# Designing a minibinder against a LysR family transcriptional regulator

The target was a LysR family transcriptional regulator from Gammaproteobacteria, possibly a single domain of the full protein.

Target sequence: MSPPRPCREKAGQAAEVVMVTLAIAEAGSLAGAGRRLGLSHATVIRRLNAIERRLGVGLFERGRAGYAPTAAGEELAATAAEVEAEVLEAERRLAGRDLRLSGSLRLTTTDTL

Starting binder sequence: PSEEEKEIDKQLEELEKEFLEVGKKLSPEMSLTIKVAVAMMRIQVKSASLENKKKALKEYREYLEDLKKALQ

The predicted pose of the binder on its target:
């Protein structure tokens, strides 16, 4: 059962916000963010602008060493980092289980298991 | 701050609490989505004009009501 349309829109916005905000905050530049996301520089700019337009504030500003977060950007990046950490922890649990299964497969390289 | 601004801040705090309570009852993925939405709501409302604060709160209240329907 799919969630209602407004819920899907918010979920899609949340995912984009996390990816774009963290990539820029961690890379310190739009070019670095593009590399992290596998997106062109122009696409990163367009997505950042869309997020900032929705929020009514700038999240990053051009500084001497590239892009630096504003106060709003720091707040949003902190939340995004928390969300990413929770996702990565879940992936680590699955990867740990997969590594144990893979270790068993290395010992029995046949697909009998 | 004006009496209207104080009322807006109170509504924002109440809405944040309601979102987080609803989020605890939803899937882990939706709970994370809600955490992001609350942060966005806070940033948007605090930075907006009085008129746009009211519009944003209305939109987020509607979203909250949709989430509550999902709990039925």
């Amino acid at each position: 059962m799919s969630p209602p349309r407004p819920c899907r829109e918010k979920a899609g916005q949340a995912a984009e916000v996390v990816m774009v905000t963290l990539a820029i905050a961690e890379a310190g530049s739009l070019a670095g963010a593009g590399r992290r996301l596998g997106l062109s520089h122009a696409t990163v700019i367009r997505r950042l602008n869309a997020i900032e337009r929705r929020l009514g504030v700038g999240l990053f500003e051009r500084g001497r060493a590239g892009y630096a977060p504003t106060a709003a950007g720091e707040e949003l990046a902190a939340t995004a980092a928390e969300v990413e950490a929770e996702v990565l922890e879940a992936e680590r649990r699955l990867a740990g289980r997969d590594l144990r299964l893979s270790g068993s497969l290395r010992l029995t390289t046949t697909d009998t298991l | 701050p004006s009496e209207e601004e104080k009322e807006i801040d109170k509504q924002l705090e109440e809405l944040e609490k309601e979102f987080l309570e609803v989020g605890k009852k939803l899937s882990p993925e939706m709970s994370l989505t809600i955490k992001v939405a609350v942060a966005m709501m806070r940033i948007q409302v605090k930075s907006a004009s009085l008129e746009n604060k009211k519009k944003a709160l209305k939109e987020y209240r509607e979203y909250l009501e949709d989430l509550k329907k999902a709990l039925q």

Every structure and outcome here was predicted by computer, and none was measured in a binding experiment.

## I43P

I43P was predicted to make binding much worse than in the starting design. The binder's Ile43, on its second helix, had nestled against Leu55, Ala72, Glu75 and Leu76 of the target. With proline there, no reliable complex emerged. Proline lacks the backbone NH that a helix needs for hydrogen bonding, so it probably distorted the helix as well as removing a well-fitted hydrophobic side chain.

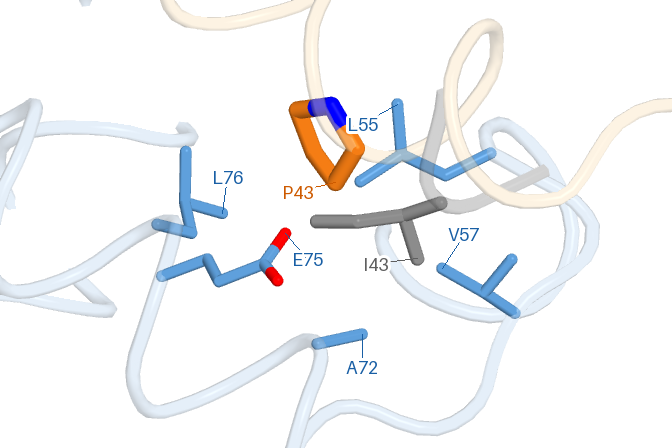
I43P beside target residues Leu55, Val57, Ala72, Glu75 and Leu76, with the old side chain in gray, the new one in orange and the target's residues in blue. Only one of the repeated predictions is pictured each time, with dashes for its possible hydrogen bonds; only those that persist from model to model count as bonds in the text.

## T33S/V36E/D66E

With T33S/V36E/D66E, the modelled binder held the target far less firmly. In the parent sequence, Thr33 had touched the target's Ala11 and Ala14, Val36 had rested on Ala14 and Val17, and Asp66, on the third helix, had only grazed Pro6 and Cys7. The candidate could not be placed on the target with confidence. Glu36 is a natural suspect, since burying a charge against nonpolar residues is costly, but the three replacements were not separated.

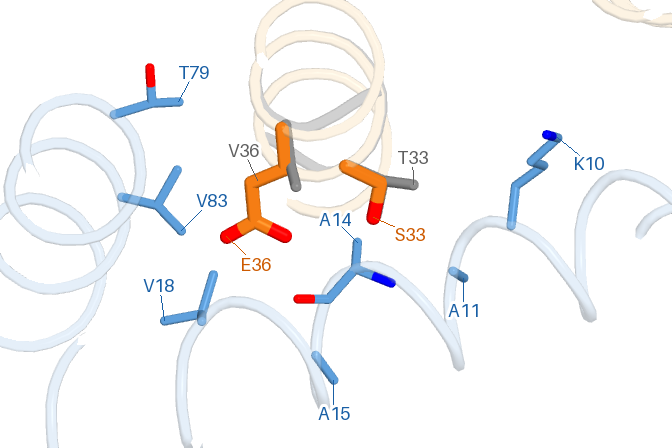
V36E and T33S, laid onto the parent's pose, near target residues including Ala11, Ala14, Val18 and Val83.

## L32V/T33R/M40L

The affinity of L32V/T33R/M40L was estimated to be far below the parent's. On the binder's second helix, Leu32 had covered the target's Val83 and Glu86, Thr33 had faced Ala11 and Ala14, and Met40 had reached Val17 and Leu55. Again the binding mode became uncertain. Valine shortens the reach of position 32, arginine brings bulk and charge to a small nonpolar site, and leucine is less adaptable than methionine. Any of these could have contributed.

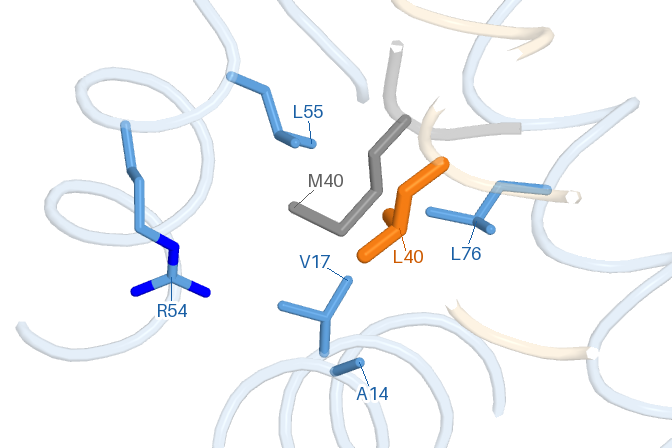
M40L among target residues Ala14, Val17, Arg54, Leu55 and Leu76.

## S47F

S47F improved predicted binding over the parent sequence. The binder's Ser47, on the second helix, had touched the target's Val57 and hydrogen-bonded to the backbone of Leu55. Phenylalanine gave up that bond but spread across Val57, Ala71 and Ala72. Alanines leave room for a large neighbor, and covering this nonpolar patch was apparently worth more than the hydrogen bond.

Other contacts shifted too. The salt bridge to the target's Glu75 passed from the binder's Arg42 to Lys46. Binder residues Lys35 and Val36 picked up Glu82 and Val18, respectively, while Thr33 let go of Ala14. This candidate became the parent sequence.

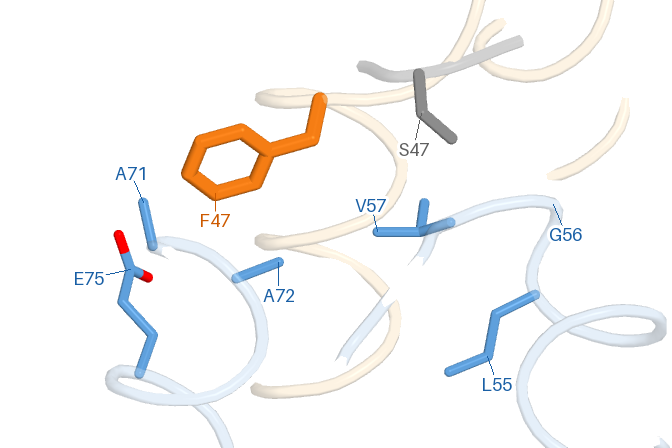
S47F with target residues including Leu55, Val57, Ala71 and Ala72.

## F47T

With F47T, the binder was expected to hold the target much more loosely. Threonine retained the contact with the target's Val57 but no longer reached Ala71 or Ala72. Elsewhere, the binder's Met30 met Cys7 and its Thr33 met Lys10 and Ala14, while Lys35 left Glu82. Those gains evidently did not make up for uncovering the patch beneath the ring.

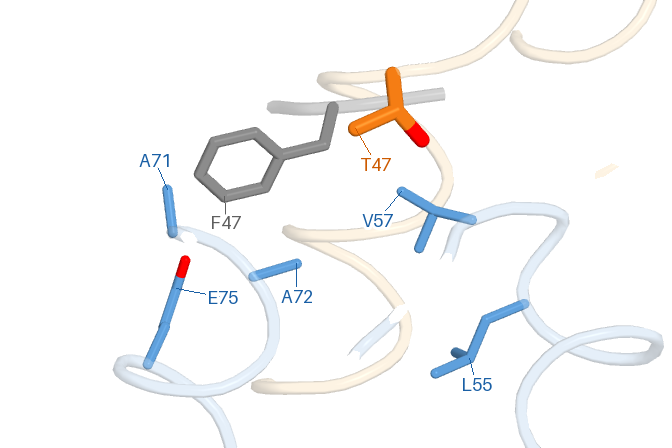
F47T near target residues Leu55, Val57, Ala71, Ala72 and Glu75.

## I43E/F47L/L71S

Estimated affinity for I43E/F47L/L71S fell far short of the parent's, and no dependable complex was found. The binder's Ile43 had lain against the target's Ala72, Glu75 and Leu76, so a glutamate there would face both nonpolar surface and a like charge. The same candidate removed the ring over Val57, Ala71 and Ala72. The binder's Leu71, on the third helix, had made no consistent target contact. This combination alone could not show which replacement mattered most.

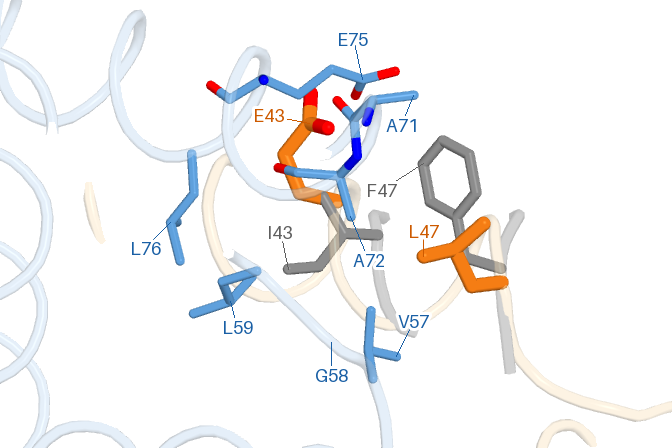
I43E and F47L, superimposed on the parent's pose, with target residues including Val57, Ala72, Glu75 and Leu76.

## F47V

F47V caused a steep drop in predicted binding. Where the binder's Phe47 had spanned the target's Val57, Ala71 and Ala72, valine left the whole pose in doubt. Valine is hydrophobic, but it is short and branches close to the backbone, much like threonine. It probably could not cover the same ground.

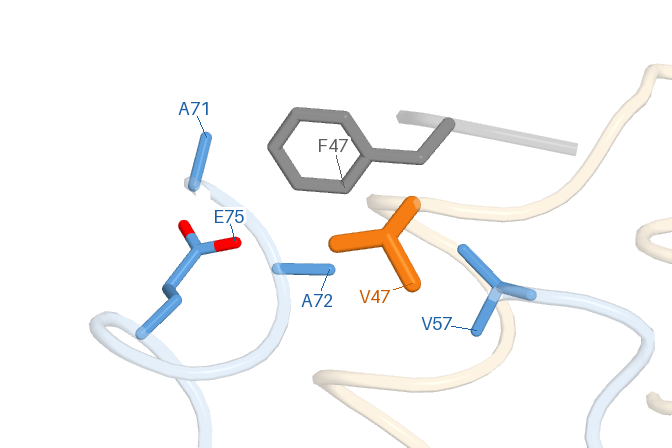
F47V facing target residues Val57, Ala71, Ala72 and Glu75.

## F47L

With F47L alone, the computed hold on the target was also far weaker, with no trustworthy pose. Leucine is longer than valine and well suited to helices, yet it could not stand in for the binder's Phe47. That suggests the broad, flat ring mattered at the target's Val57, Ala71 and Ala72. The contacts do not explain why serine and threonine allowed a defined complex when valine and leucine did not.

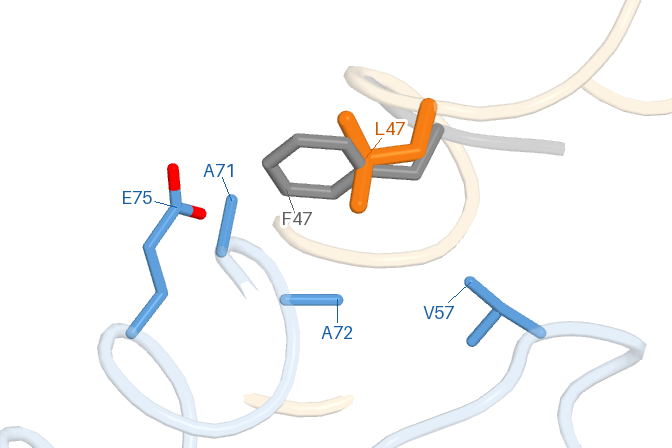
F47L beside target residues Val57, Ala71, Ala72 and Glu75.

## A39Q

The A39Q candidate's affinity was estimated to be higher than the parent's. The binder's Ala39, midway along the second helix, had touched only the target's Thr79. Glutamine lay against both Leu76 and Thr79 and formed hydrogen bonds to Glu75 and Thr79. It seems well matched to this mixed surface, with a carbon stem for packing and a neutral amide for the polar groups.

Around it, the binder's Gln44 gained a hydrogen bond to the backbone of the target's Leu55, Ile43 reached Val57, and Thr33 regained Ala14. The binder's Val36 and Met40 lost Val18 and Val17, respectively. A39Q was carried forward alongside S47F.

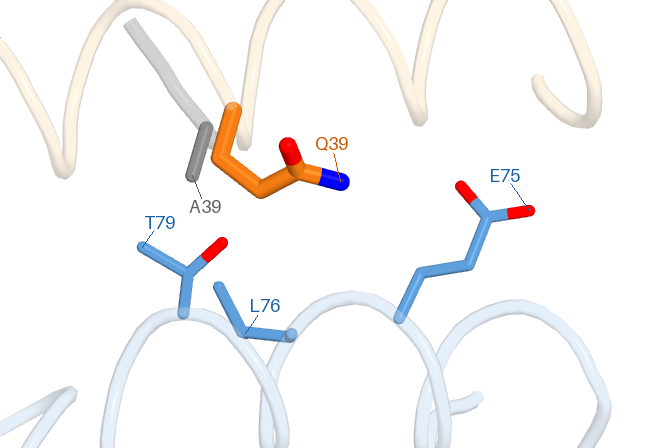
A39Q with target residues Glu75, Leu76 and Thr79.

## D66N

Predicted binding held about steady with D66N. The binder's Asp66 rested against the target's Pro6, and asparagine did the same. The two side chains are nearly the same shape, and the charge had no salt-bridge partner on the target in this complex, which may be why removing it mattered little. The parent sequence kept Asp66.

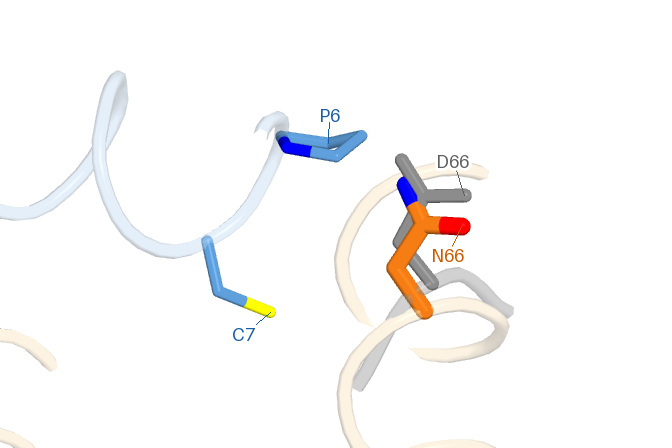
D66N next to target residues Pro6 and Cys7.

## V36I/K46R/Y63R

With V36I/K46R/Y63R, the binder's modelled grip was much weaker. At binder position 36, isoleucine extended the contact from the target's Ala14 to Val18, Thr79, Ala80 and Val83. Arg46 preserved the salt bridge with the target's Glu75, though not the packing that lysine had provided. On the third helix, Tyr63 had leaned on the target's Lys10, and arginine put a positive charge beside that positive residue.

The binder's Met40 regained Val17, but Ile43 lost Val57 and Glu75, and Lys35 lost its packing on Glu82. Charge repulsion is a plausible cause of the decline, although the larger Ile36 could also have shifted the helix. A wider set of contacts at one position did not guarantee a better design.

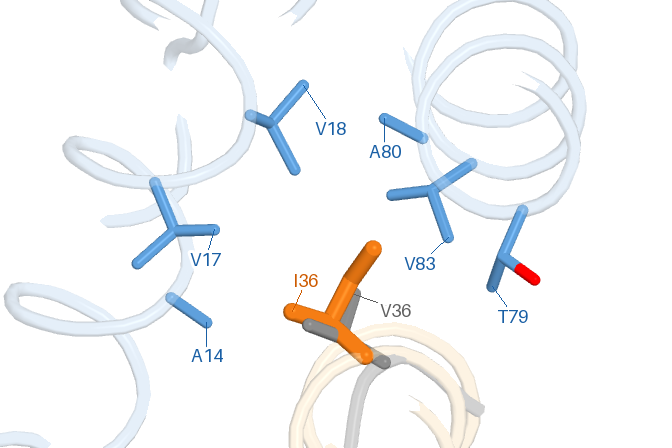
V36I among target residues Ala14, Val17, Val18, Thr79, Ala80 and Val83.

## Q39Y

Q39Y was estimated to have far lower affinity than the parent, and its placement on the target was unresolved. The binder's Gln39 had hydrogen-bonded to the target's Glu75 and Thr79 while touching Leu76. Tyrosine can form hydrogen bonds too, but its hydroxyl sits at the end of a rigid ring. Since both alanine and glutamine were accommodated here, the ring was probably too bulky.

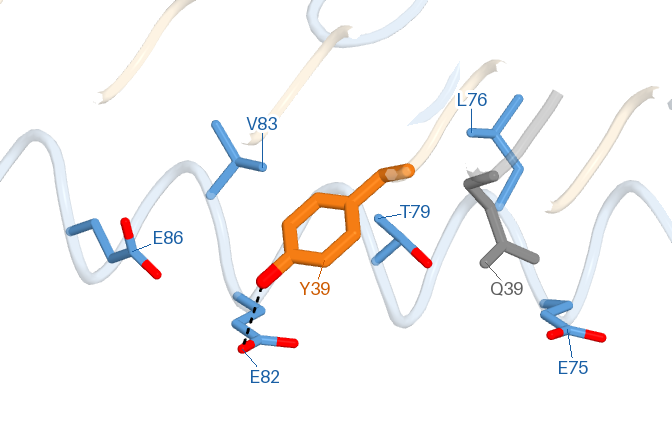
Q39Y near target residues including Glu75, Leu76, Thr79 and Glu82.

## E29V/L67F/A70M

E29V/L67F/A70M strengthened predicted binding relative to the parent sequence. On the binder's second helix, Glu29 had only brushed the target's Ala11, whereas valine met Leu113. On the third helix, Leu67 had by now only a marginal contact with the target's Cys7, and phenylalanine settled against Cys7 and Lys10. The binder's Ala70 had touched Pro4, and methionine stretched across Pro3, Pro4 and Cys7.

The binder's Met30 also gained the target's Pro3, while Met40 and Ile43 recovered Val17 and Leu55, respectively. Proline rings, cysteine and the stem of lysine all offer nonpolar surface, so better hydrophobic coverage is a reasonable explanation. No single replacement can take the credit, and all three entered the parent sequence.

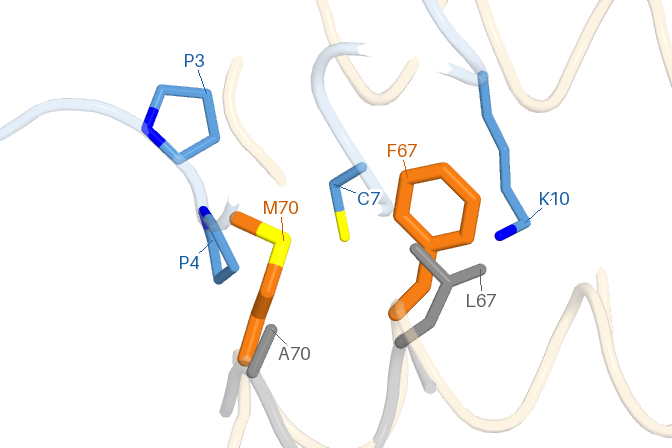
A70M and L67F with target residues Pro3, Pro4, Cys7 and Lys10.

## T33V/A48L/M70I

With T33V/A48L/M70I, the binder was predicted to hold on far less tightly. Val33 made the same contacts as threonine, with the target's Lys10, Ala11 and Ala14. The binder's Ala48, in the loop after the second helix, had skimmed Leu55, Gly56 and Val57, and leucine found no lasting partner. The clearest local loss was at position 70, where isoleucine left the target's Pro3 and Pro4 and scarcely reached Cys7.

The binder's Met30 also lost Pro3, and Ile43 lost Leu55 and Val57, although Gln44 gained a hydrogen bond to the backbone of the target's Arg54. Methionine's length may have been important, but its replacement was not tested alone.

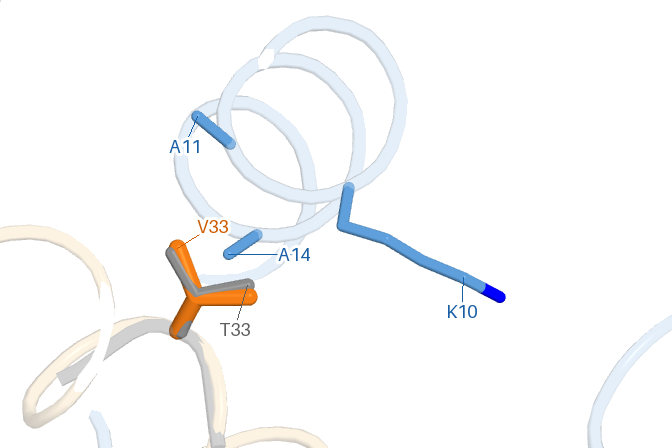
T33V against target residues Lys10, Ala11 and Ala14.

## M30E/L32A/K46F

The estimated affinity of M30E/L32A/K46F was far lower than the parent's. Each replacement stripped something from the binder's second helix. Glu30 abandoned methionine's contacts with the target's Pro3 and Cys7. Ala32 still touched Val83 but not Glu86. Phe46 gave up the salt bridge to Glu75 and found no steady contact in return.

The binder's Lys35 and Ile43 lost packing as well, and the damage may have been cumulative. Phenylalanine had suited position 47, but its neighbor faced an acidic residue, a more natural partner for lysine.

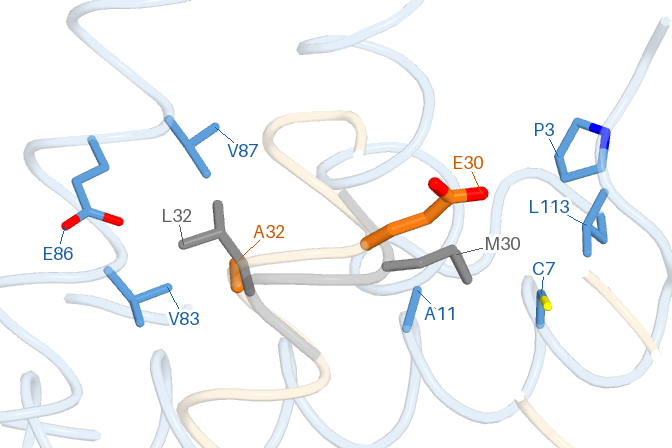
L32A and M30E with target residues including Pro3, Cys7, Val83 and Glu86.

## M40F

Computed binding deteriorated sharply with M40F. The ring kept methionine's contacts with the target's Val17 and Leu55 and added Leu76. However, the binder's Gln39 lost Leu76, Val36 lost Val17, and Lys35 stopped packing against Glu82. This pattern suggests that the rigid ring crowded a site that flexible methionine had shared comfortably with its neighbors.

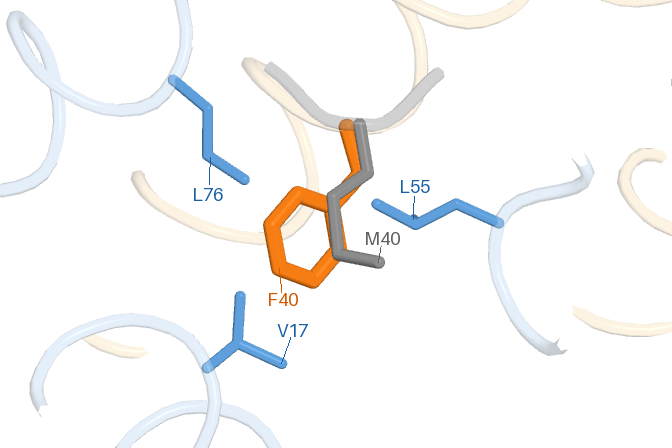
M40F among target residues Val17, Leu55 and Leu76.

## D66N in the E29V/L67F/A70M background

With D66N in this parent, the modelled binder held the target less firmly. The binder's Asp66 now formed a salt bridge with the target's Lys10, and neutral asparagine retained only the contact with Pro6. The binder's Phe67 also lost Lys10, and Met40 lost Val17. The same replacement had made little difference earlier, so the charge probably became useful only once it had a partner.

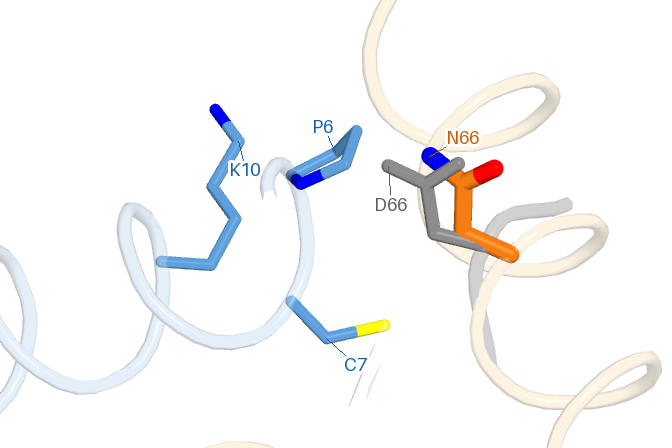
D66N beside target residues Pro6, Cys7 and Lys10.

## A48Y

A48Y was estimated to bind much more weakly than the parent. In the binder's loop, alanine had made only glancing contact with the target's Leu55, Gly56 and Val57, while tyrosine formed a hydrogen bond to the Leu55 backbone. At the other end of the interface, however, the binder's Met30 lost Pro3, and Met70 lost Pro3 and Pro4. The ring may have tilted the binder, though the contacts alone do not establish that.

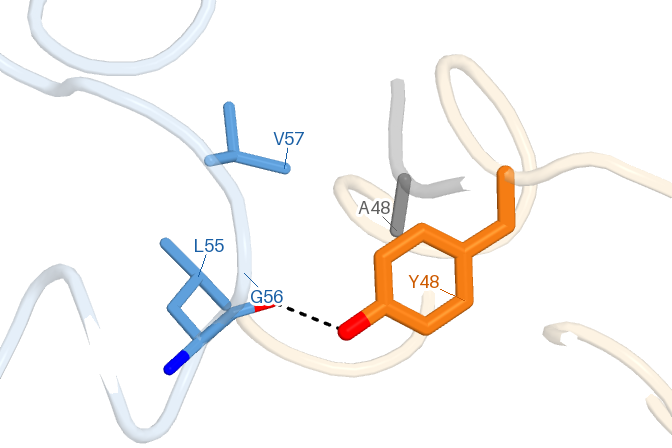
A48Y next to target residues Leu55, Gly56 and Val57.

## The best design

The best candidate combined E29V/A39Q/S47F/L67F/A70M. It had a confidently modelled interface and was predicted to bind far better than the starting design.

Final binder sequence: PSEEEKEIDKQLEELEKEFLEVGKKLSPVMSLTIKVAVQMMRIQVKFASLENKKKALKEYREYLEDFKKMLQ

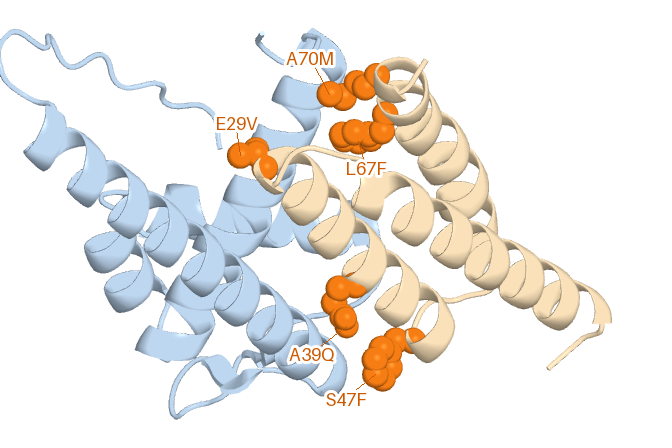
The whole final complex, with the target in pale blue, the binder in pale orange and the side chains that differ from the start as orange spheres.

## What this target wants from a binder

The predictions favor a binder whose second helix presents a closely fitted hydrophobic face. Position 47 wants an aromatic ring over the target's Val57, Ala71 and Ala72. Ile43 fits among the target's Leu55, Val57, Ala72 and Leu76, and flexible Met40 suits Val17 and Leu55. The binder's Leu32, Thr33 and Val36 continue this face, though they were only varied in combinations.

Along that helix, the favored polar residues have definite partners. The binder's Gln39 bonds to the target's Glu75 and Thr79, Gln44 to the Leu55 backbone, Lys46 to Glu75, and Lys35 to Glu82 and Glu86.

Near the target's N-terminus, the models favor nonpolar coverage of Pro3, Pro4 and Cys7 by the binder's Met30, Phe67 and Met70, with Val29 meeting the target's Leu113. The binder's Tyr63 lies against the target's Lys10, and an aspartate at 66 pairs with its charge.

The predictions argue against proline at binder position 43, smaller side chains in place of Phe47, and aromatic rings at 39, 40 or 48. Less certainly, because the evidence came from combined replacements, they discourage charges at 30, 33, 36 or 43 and a positive residue at 63. Added bulk was favored where it covered open surface while leaving most of the surrounding interface intact.